Picture an arginine on a strand, with a second arginine close by and histidines and threonines around them: a positively charged, polar patch in the middle of a binding site. It belonged to a putative GNAT family acetyltransferase from the bacterium Kribbella, and the sequence used may have been one domain of that protein. GNAT enzymes move acetyl groups from acetyl-CoA onto other molecules.

The target sequence: MDNDDVTVADAPEHHRYEARDASGALMGIATYRRTSDHITFLHTETMPEFQGRGVAGKVARQSLEDARAAGIKVRPACPYYIQYFEKHPEYADLLEGVAS

The binder we started from, 75 residues long: SEEELYKEAEKEIEELAKEAEKYGFDKEKVKKILESNLRSFRKYGFSLDRFRENLEDFREYYKILYEEAKEEAEQ

Structure prediction before any mutation:
């Protein structure tokens, strides 16, 4: 079992979600623009030395769970989030503009 | 036509990347991000109107970061 010591946190002062290891090293980000009624995920990046460890998936999961808890709709602008919604239809209700 | 809409989208990407460059962002990196977004929208069938709405969120994102950095530098 690979020990994935990844902590994902919202960093609103930097307008992004951040994934960090136990030492605090930045592993990946998802940049966003948030308004009162939606959040748009603009770009996802995983640092080269941390690629292949599921970092982007962990960031996406946490950020979408947070959006659900906050009752905010999501615009997936970056390719990773677009693909994530395709693979995870359980989040489809979060998409902005989806008819009820 | 759809081909015309994609050509217009590429033009809008270039304009936004130039605007972001004025804010200190790497124009080529911004352009690659936006082009990757457009390709994903084409691949998964998302509407180009939705893509254009997202461009406004990109624009506001770069503008806000610039304004915050400028305010910090004035201290």

That arginine was the target's R33, and its neighbor was R75. In the starting model, the binder laid two helices across the site. D57 on helix 3 formed salt bridges with both arginines and hydrogen bonds with the target's H38 and T40. Further along helix 3, Y61, I64, L65 and E68 gathered around the target's H15. Helix 2 placed F41 and Y44 against the target's I82, I33 against H43, and K29 in a salt bridge with E45.

The labels of better and poorer binding came from scoring interfaces in predicted structures, so both shapes and outcomes were computed, not measured. Whether any of these proteins really binds is unknown. Each design was compared with the parent, meaning the best one so far.

The first design carried two mutations, I to K at position 33 on helix 2 and D to Y at position 57 on helix 3. It was a far poorer predicted binder than the parent, which stayed in place. I33 had rested on the target's H43, and D57 had held R33 and R75. The model gave no reliable placement for the new binder, so the new side chains' contacts can't be read. A likely factor was the loss of D57's negative charge beside two arginines, though the two mutations came together.

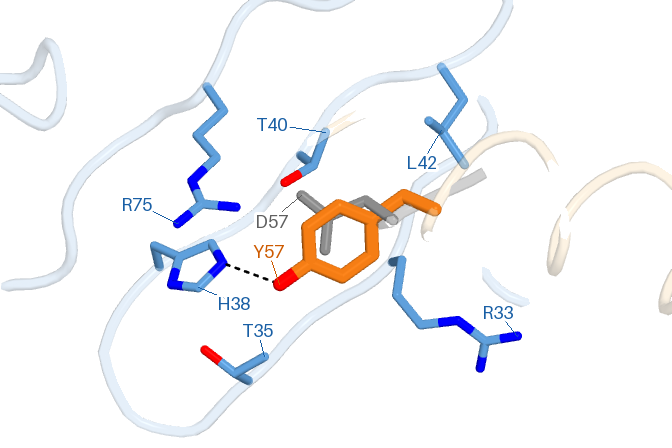
D to Y at position 57, with the old side chain in gray, the new one in orange and target residues including R33, H38, T40 and R75 in blue. These views use one predicted model apiece and draw its polar contacts as dashes; the description keeps to bonds found in a majority of the models.

The next design took just one of those mutations, I to K at position 33. It scored below the parent, and was not kept. The lysine still lay against the target's H43, but elsewhere the binder's Y61 lost its contact with H15. Perhaps a charged chain was simply a weaker partner for that histidine than a greasy one. The drop was smaller than for the pair, so lysine 33 alone did not account for all of the earlier loss.

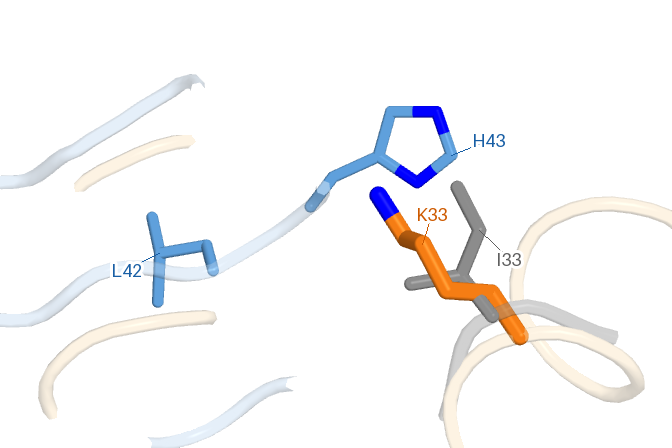
I to K at position 33, shown with the target's L42 and H43.

Then came N to I at position 54, on the face of helix 3 near the target's A77. This mutation was predicted to strengthen binding, and the design became the new parent. The asparagine had touched A77; the isoleucine touched both A77 and R75. A larger, nonpolar side chain probably suited the alanine better and covered more surface. There were costs too: N37 lost its packing against A77, Y44 its contact with Q83, and D57 its hydrogen bond to H38. On balance, the prediction still improved.

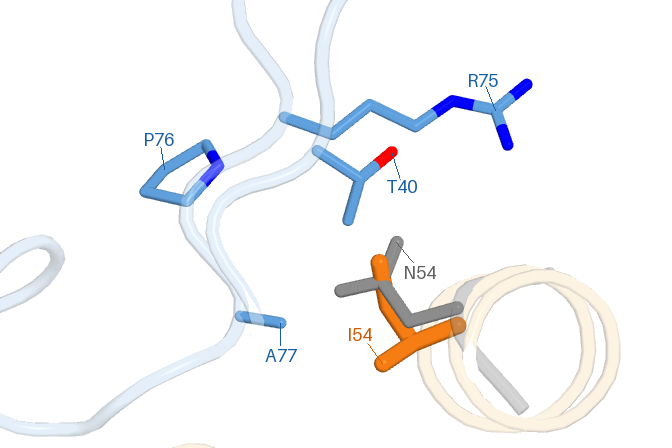
N to I at position 54, shown with the target's T40, R75, P76 and A77.

At position 58, also on helix 3, F was changed to Y. The result was computed to be unfavorable, and the parent stayed. The phenylalanine had sat against the target's L42. The tyrosine kept that contact, reached A77 and added a hydrogen bond to the backbone of L42, so on contacts alone it looked richer. The contacts don't explain the loss; one possibility is the cost of placing a polar hydroxyl in a largely nonpolar spot.

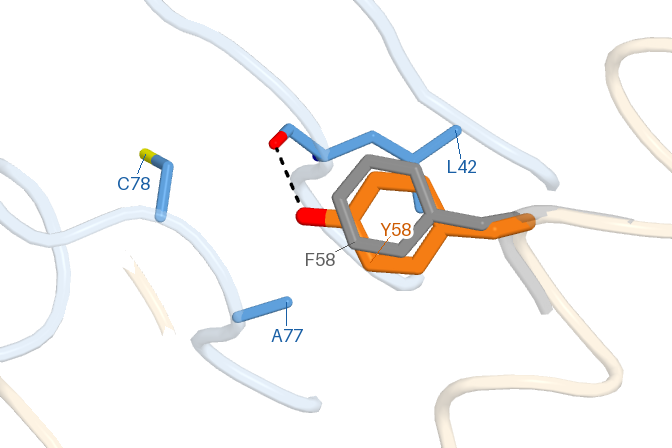
F to Y at position 58, shown with the target's L42, A77 and C78.

Next was S to F at position 40 on helix 2, where the small serine lay against the target's P79. The design was a far poorer predicted binder, and it was dropped. The phenylalanine found P76, I82 and L95, but the whole binder shifted. F41 and Y44 both lost I82, and I33 moved from H43 to P79. The likely reason was size: a bulky ring where a small side chain had fitted.

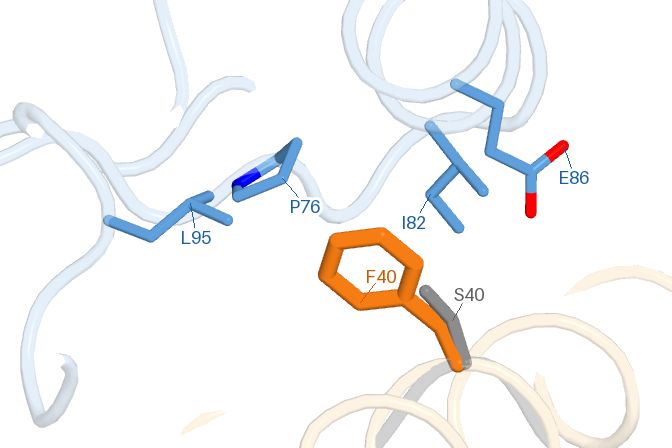
S to F at position 40, with the old binder laid onto the new pose and the target's P76, I82, E86 and L95 shown.

Another pair followed on helix 3: D to I at position 57 and E to P at position 60. Binding was predicted to weaken greatly, and the parent held. Before the change, D57 bridged the target's R33 and R75 and hydrogen-bonded to T40, while E60 lay against R33. Afterward the binder had no dependable position on the target. Two acidic side chains had been removed from beside arginines, and proline tends to disturb a helix, so either mutation could have done the harm.

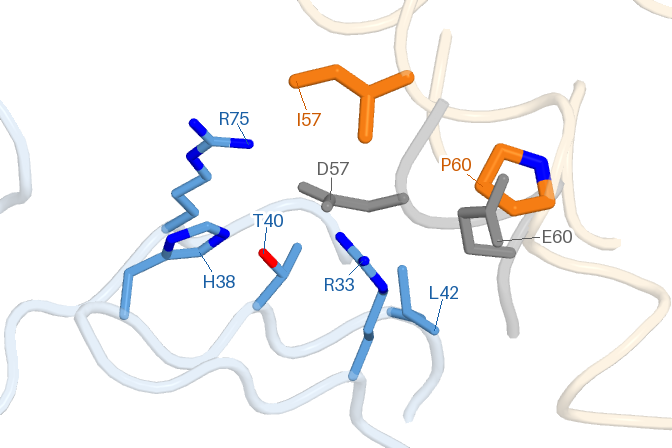
D to I at position 57 and E to P at position 60, laid onto the earlier design's pose, with the target's R33, H38, T40 and R75 shown.

On helix 2, N was changed to S at position 37, close to the stretch of target around A77 and C78. This was a predicted gain, and the design became the parent. The asparagine's side chain had hydrogen-bonded to the backbone of C78; the serine's did so to the backbone of A77. F58 also picked up a contact with A77. A smaller polar side chain may have allowed a closer fit while keeping one hydrogen bond.

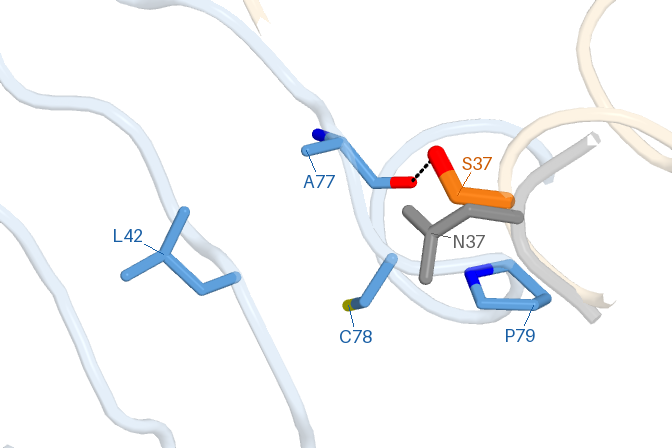
N to S at position 37, shown with the target's L42, A77, C78 and P79.

Toward the end of helix 3, E became Y at position 68. The new design scored far below its parent and went no further. The glutamate had both touched and hydrogen-bonded to the target's H15; the tyrosine made no lasting contact with the target. S36 gained a contact with P79, which evidently didn't compensate. Swapping a small acid for a large neutral ring probably cost the binder its hold on that histidine.

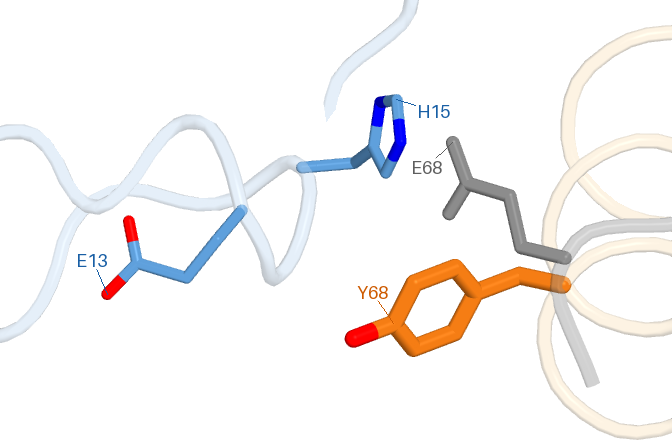
E to Y at position 68, shown with the target's E13 and H15.

Two mutations then arrived together: F to Y at position 46, in the loop between helices 2 and 3, and E to P at position 53, early in helix 3. The pair was computed to be favorable, and this design took over as the parent. The phenylalanine had touched the target's I82; the tyrosine touched I82 and P76. E53 had sat close to the target's E96, negative facing negative, and the proline removed that charge. Relief of repulsion is a reasonable guess, but the pair can't tell us which mutation mattered.

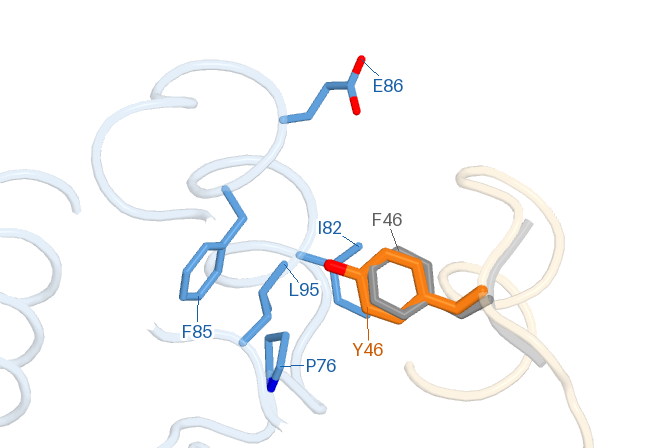
F to Y at position 46, shown with the target's P76, I82, F85 and L95.

Position 57 came up again, D to Y, this time with E to Q at position 68. The design was a far poorer predicted binder, so the parent was unchanged. D57 had its full set of partners in this parent, R33, R75, H38 and T40, and E68 had its hydrogen bond to H15. The new model offered no trustworthy pose. Both mutations removed a negative charge facing basic or polar target residues, and their separate shares stayed unknown.

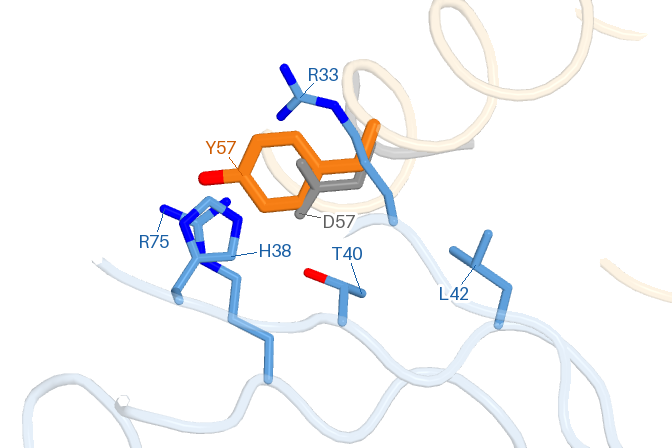
D to Y at position 57, laid onto the earlier design's pose, with the target's R33, H38, T40 and R75 shown.

The following design paired R to S at position 50 with L to I at position 65, both on helix 3. Predicted binding was essentially level with the parent, which was retained. The arginine's side chain had hydrogen-bonded to the backbone of the target's E96, and the shorter serine lost that. The isoleucine rested more firmly on H15 than the leucine had. One change may have offset the other, or neither mattered much.

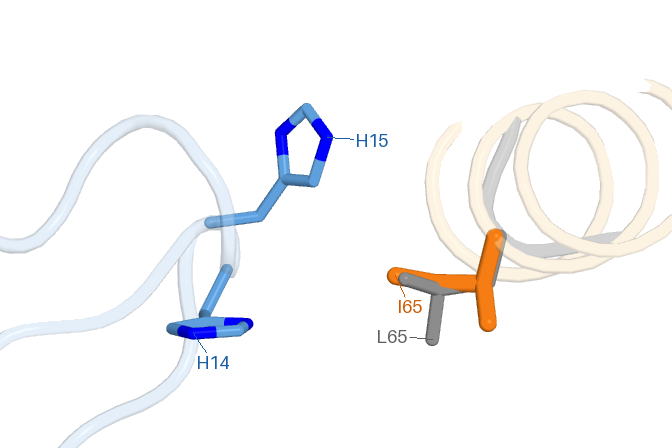
L to I at position 65, shown with the target's H14 and H15.

Neighboring positions changed next, D to Y at 57 and F to Y at 58. This was computed to be strongly unfavorable, and the parent remained. The aspartate had held the arginines and the phenylalanine had covered L42 and A77; no reliable pose replaced them. Tyrosine at 58 had cost less on its own, in an earlier parent, so losing the acid at 57 probably contributed much of the damage.

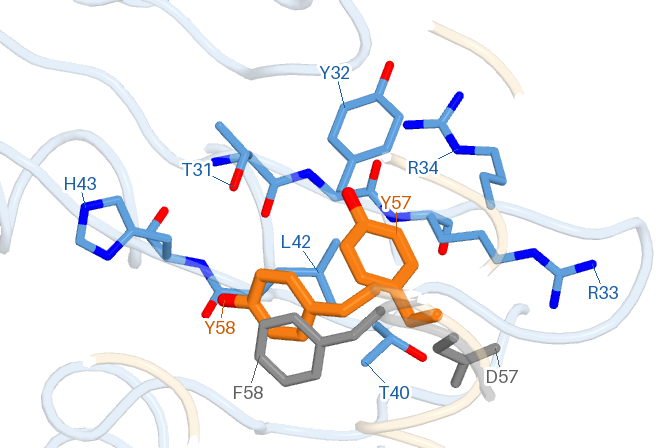
D to Y at position 57 and F to Y at position 58, laid onto the earlier design's pose, with the target's R33, T40, L42 and H43 shown.

On helix 1, K became E at position 18. The score matched the parent's, near enough, and the parent stayed. Neither side chain had a steady contact with the target, so even a reversed charge had little to act on.

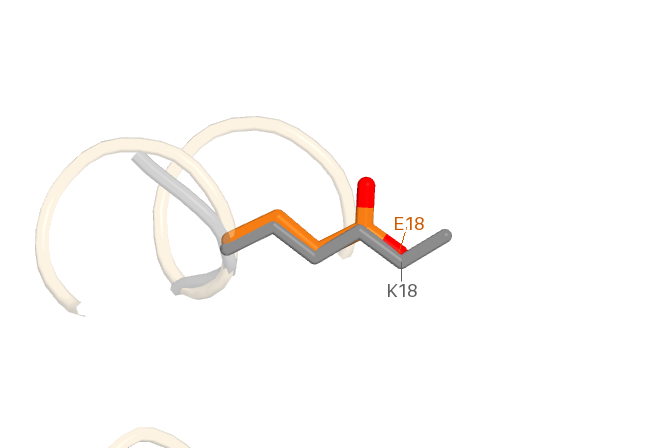
K to E at position 18, with no target residue close enough to be drawn.

At position 64 on helix 3, I was changed to Q. No real change in binding was predicted, and the parent was kept. Both side chains lay against the target's H15. Their similar size may be why a polar one could stand in for a greasy one.

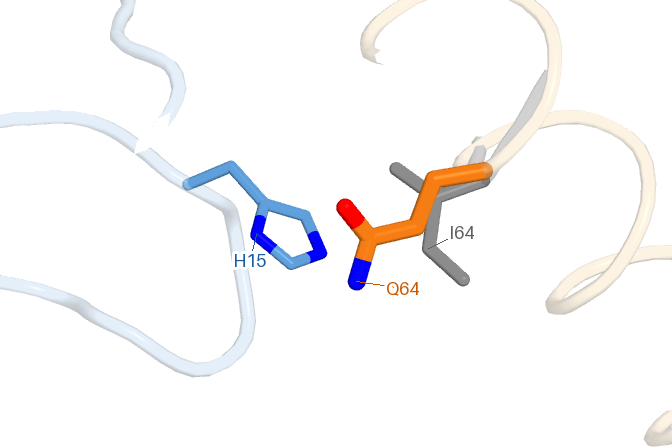
I to Q at position 64, shown with the target's H15.

Another pair put F back in place of Y at position 46 and changed D to S at position 57. The design scored far below the parent and was set aside. The phenylalanine touched P76, I82 and L95, so the loop lost no contacts. The serine kept hydrogen bonds to T40 and R75 but lost both salt bridges, and Y61 and I64 came away from H15. Serine is polar but uncharged, which probably wasn't enough between two arginines, though the mutations weren't separated.

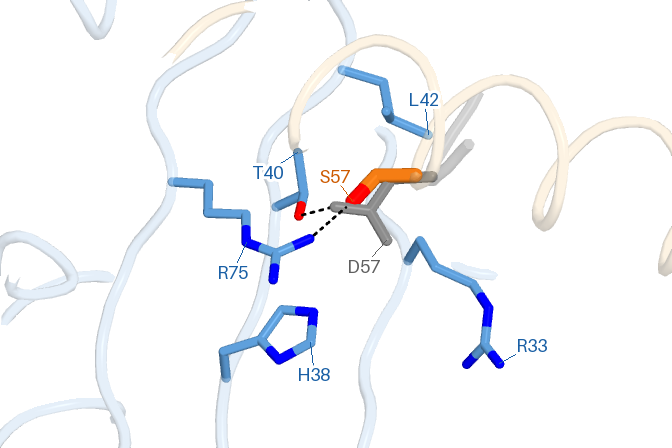
D to S at position 57, shown with the target's R33, H38, T40 and R75.

Finally, Y became I at position 46. It was neither a better nor a poorer predicted binder to any clear degree, so the parent stood. The isoleucine kept I82 and gave up P76. A nonpolar surface against I82 may have been most of what this loop position needed.

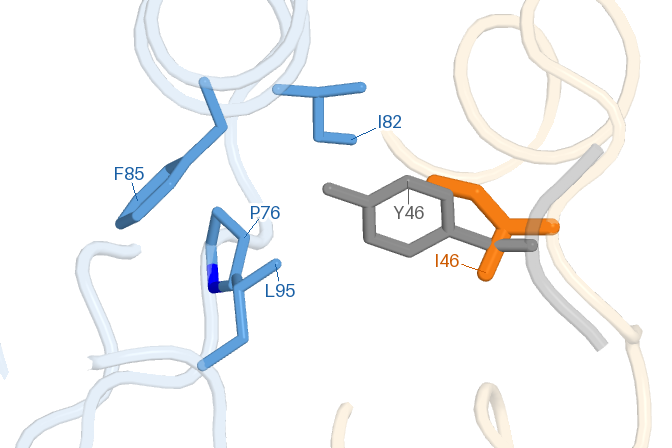
Y to I at position 46, shown with the target's P76, I82, F85 and L95.

That was the last design. The overall best was the parent carrying N37S, N54I, F46Y and E53P, a far better predicted binder than the starting one.

Its sequence: SEEELYKEAEKEIEELAKEAEKYGFDKEKVKKILESSLRSFRKYGYSLDRFRPILEDFREYYKILYEEAKEEAEQ

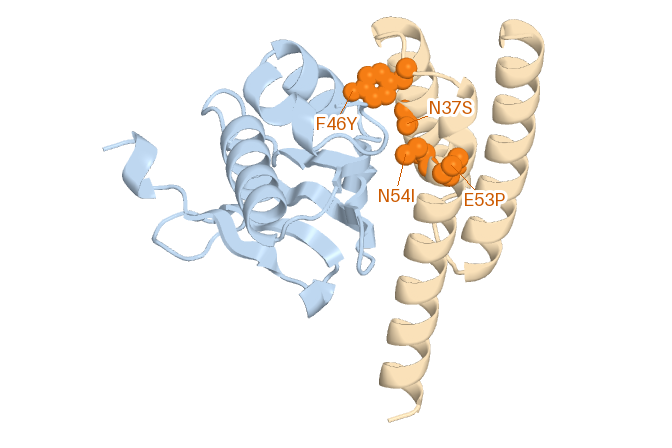
The whole final complex, with the target in pale blue, the binder in pale orange and the side chains that differ from the start as orange spheres.

So what did this target want, as far as the predictions could say? Above all, they favored an acid at position 57, facing R33 and R75. Tyrosine, isoleucine and serine there all came with large losses, although always beside a second mutation. At 68 they favored glutamate by H15: tyrosine failed alone, and glutamine was tried only alongside a change at 57.

Along the middle of the interface, the predictions favored nonpolar side chains: isoleucine at 54 against A77 and R75, phenylalanine at 58 against L42 and A77, and isoleucine at 33 by H43. Small residues suited helix 2 where it ran close to the target, serine at 37 and at 40. Position 46 accepted tyrosine or isoleucine against I82, and 64 was tolerant beside H15. Proline at 53 came in with a favorable pair, so its own value remained open.

The things to avoid were losing the acid between the arginines, putting a bulky ring at 40, and adding a lysine at 33 or a hydroxyl at 58. And a longer list of contacts was no guarantee: tyrosine 58 gained some and was still predicted to bind less well.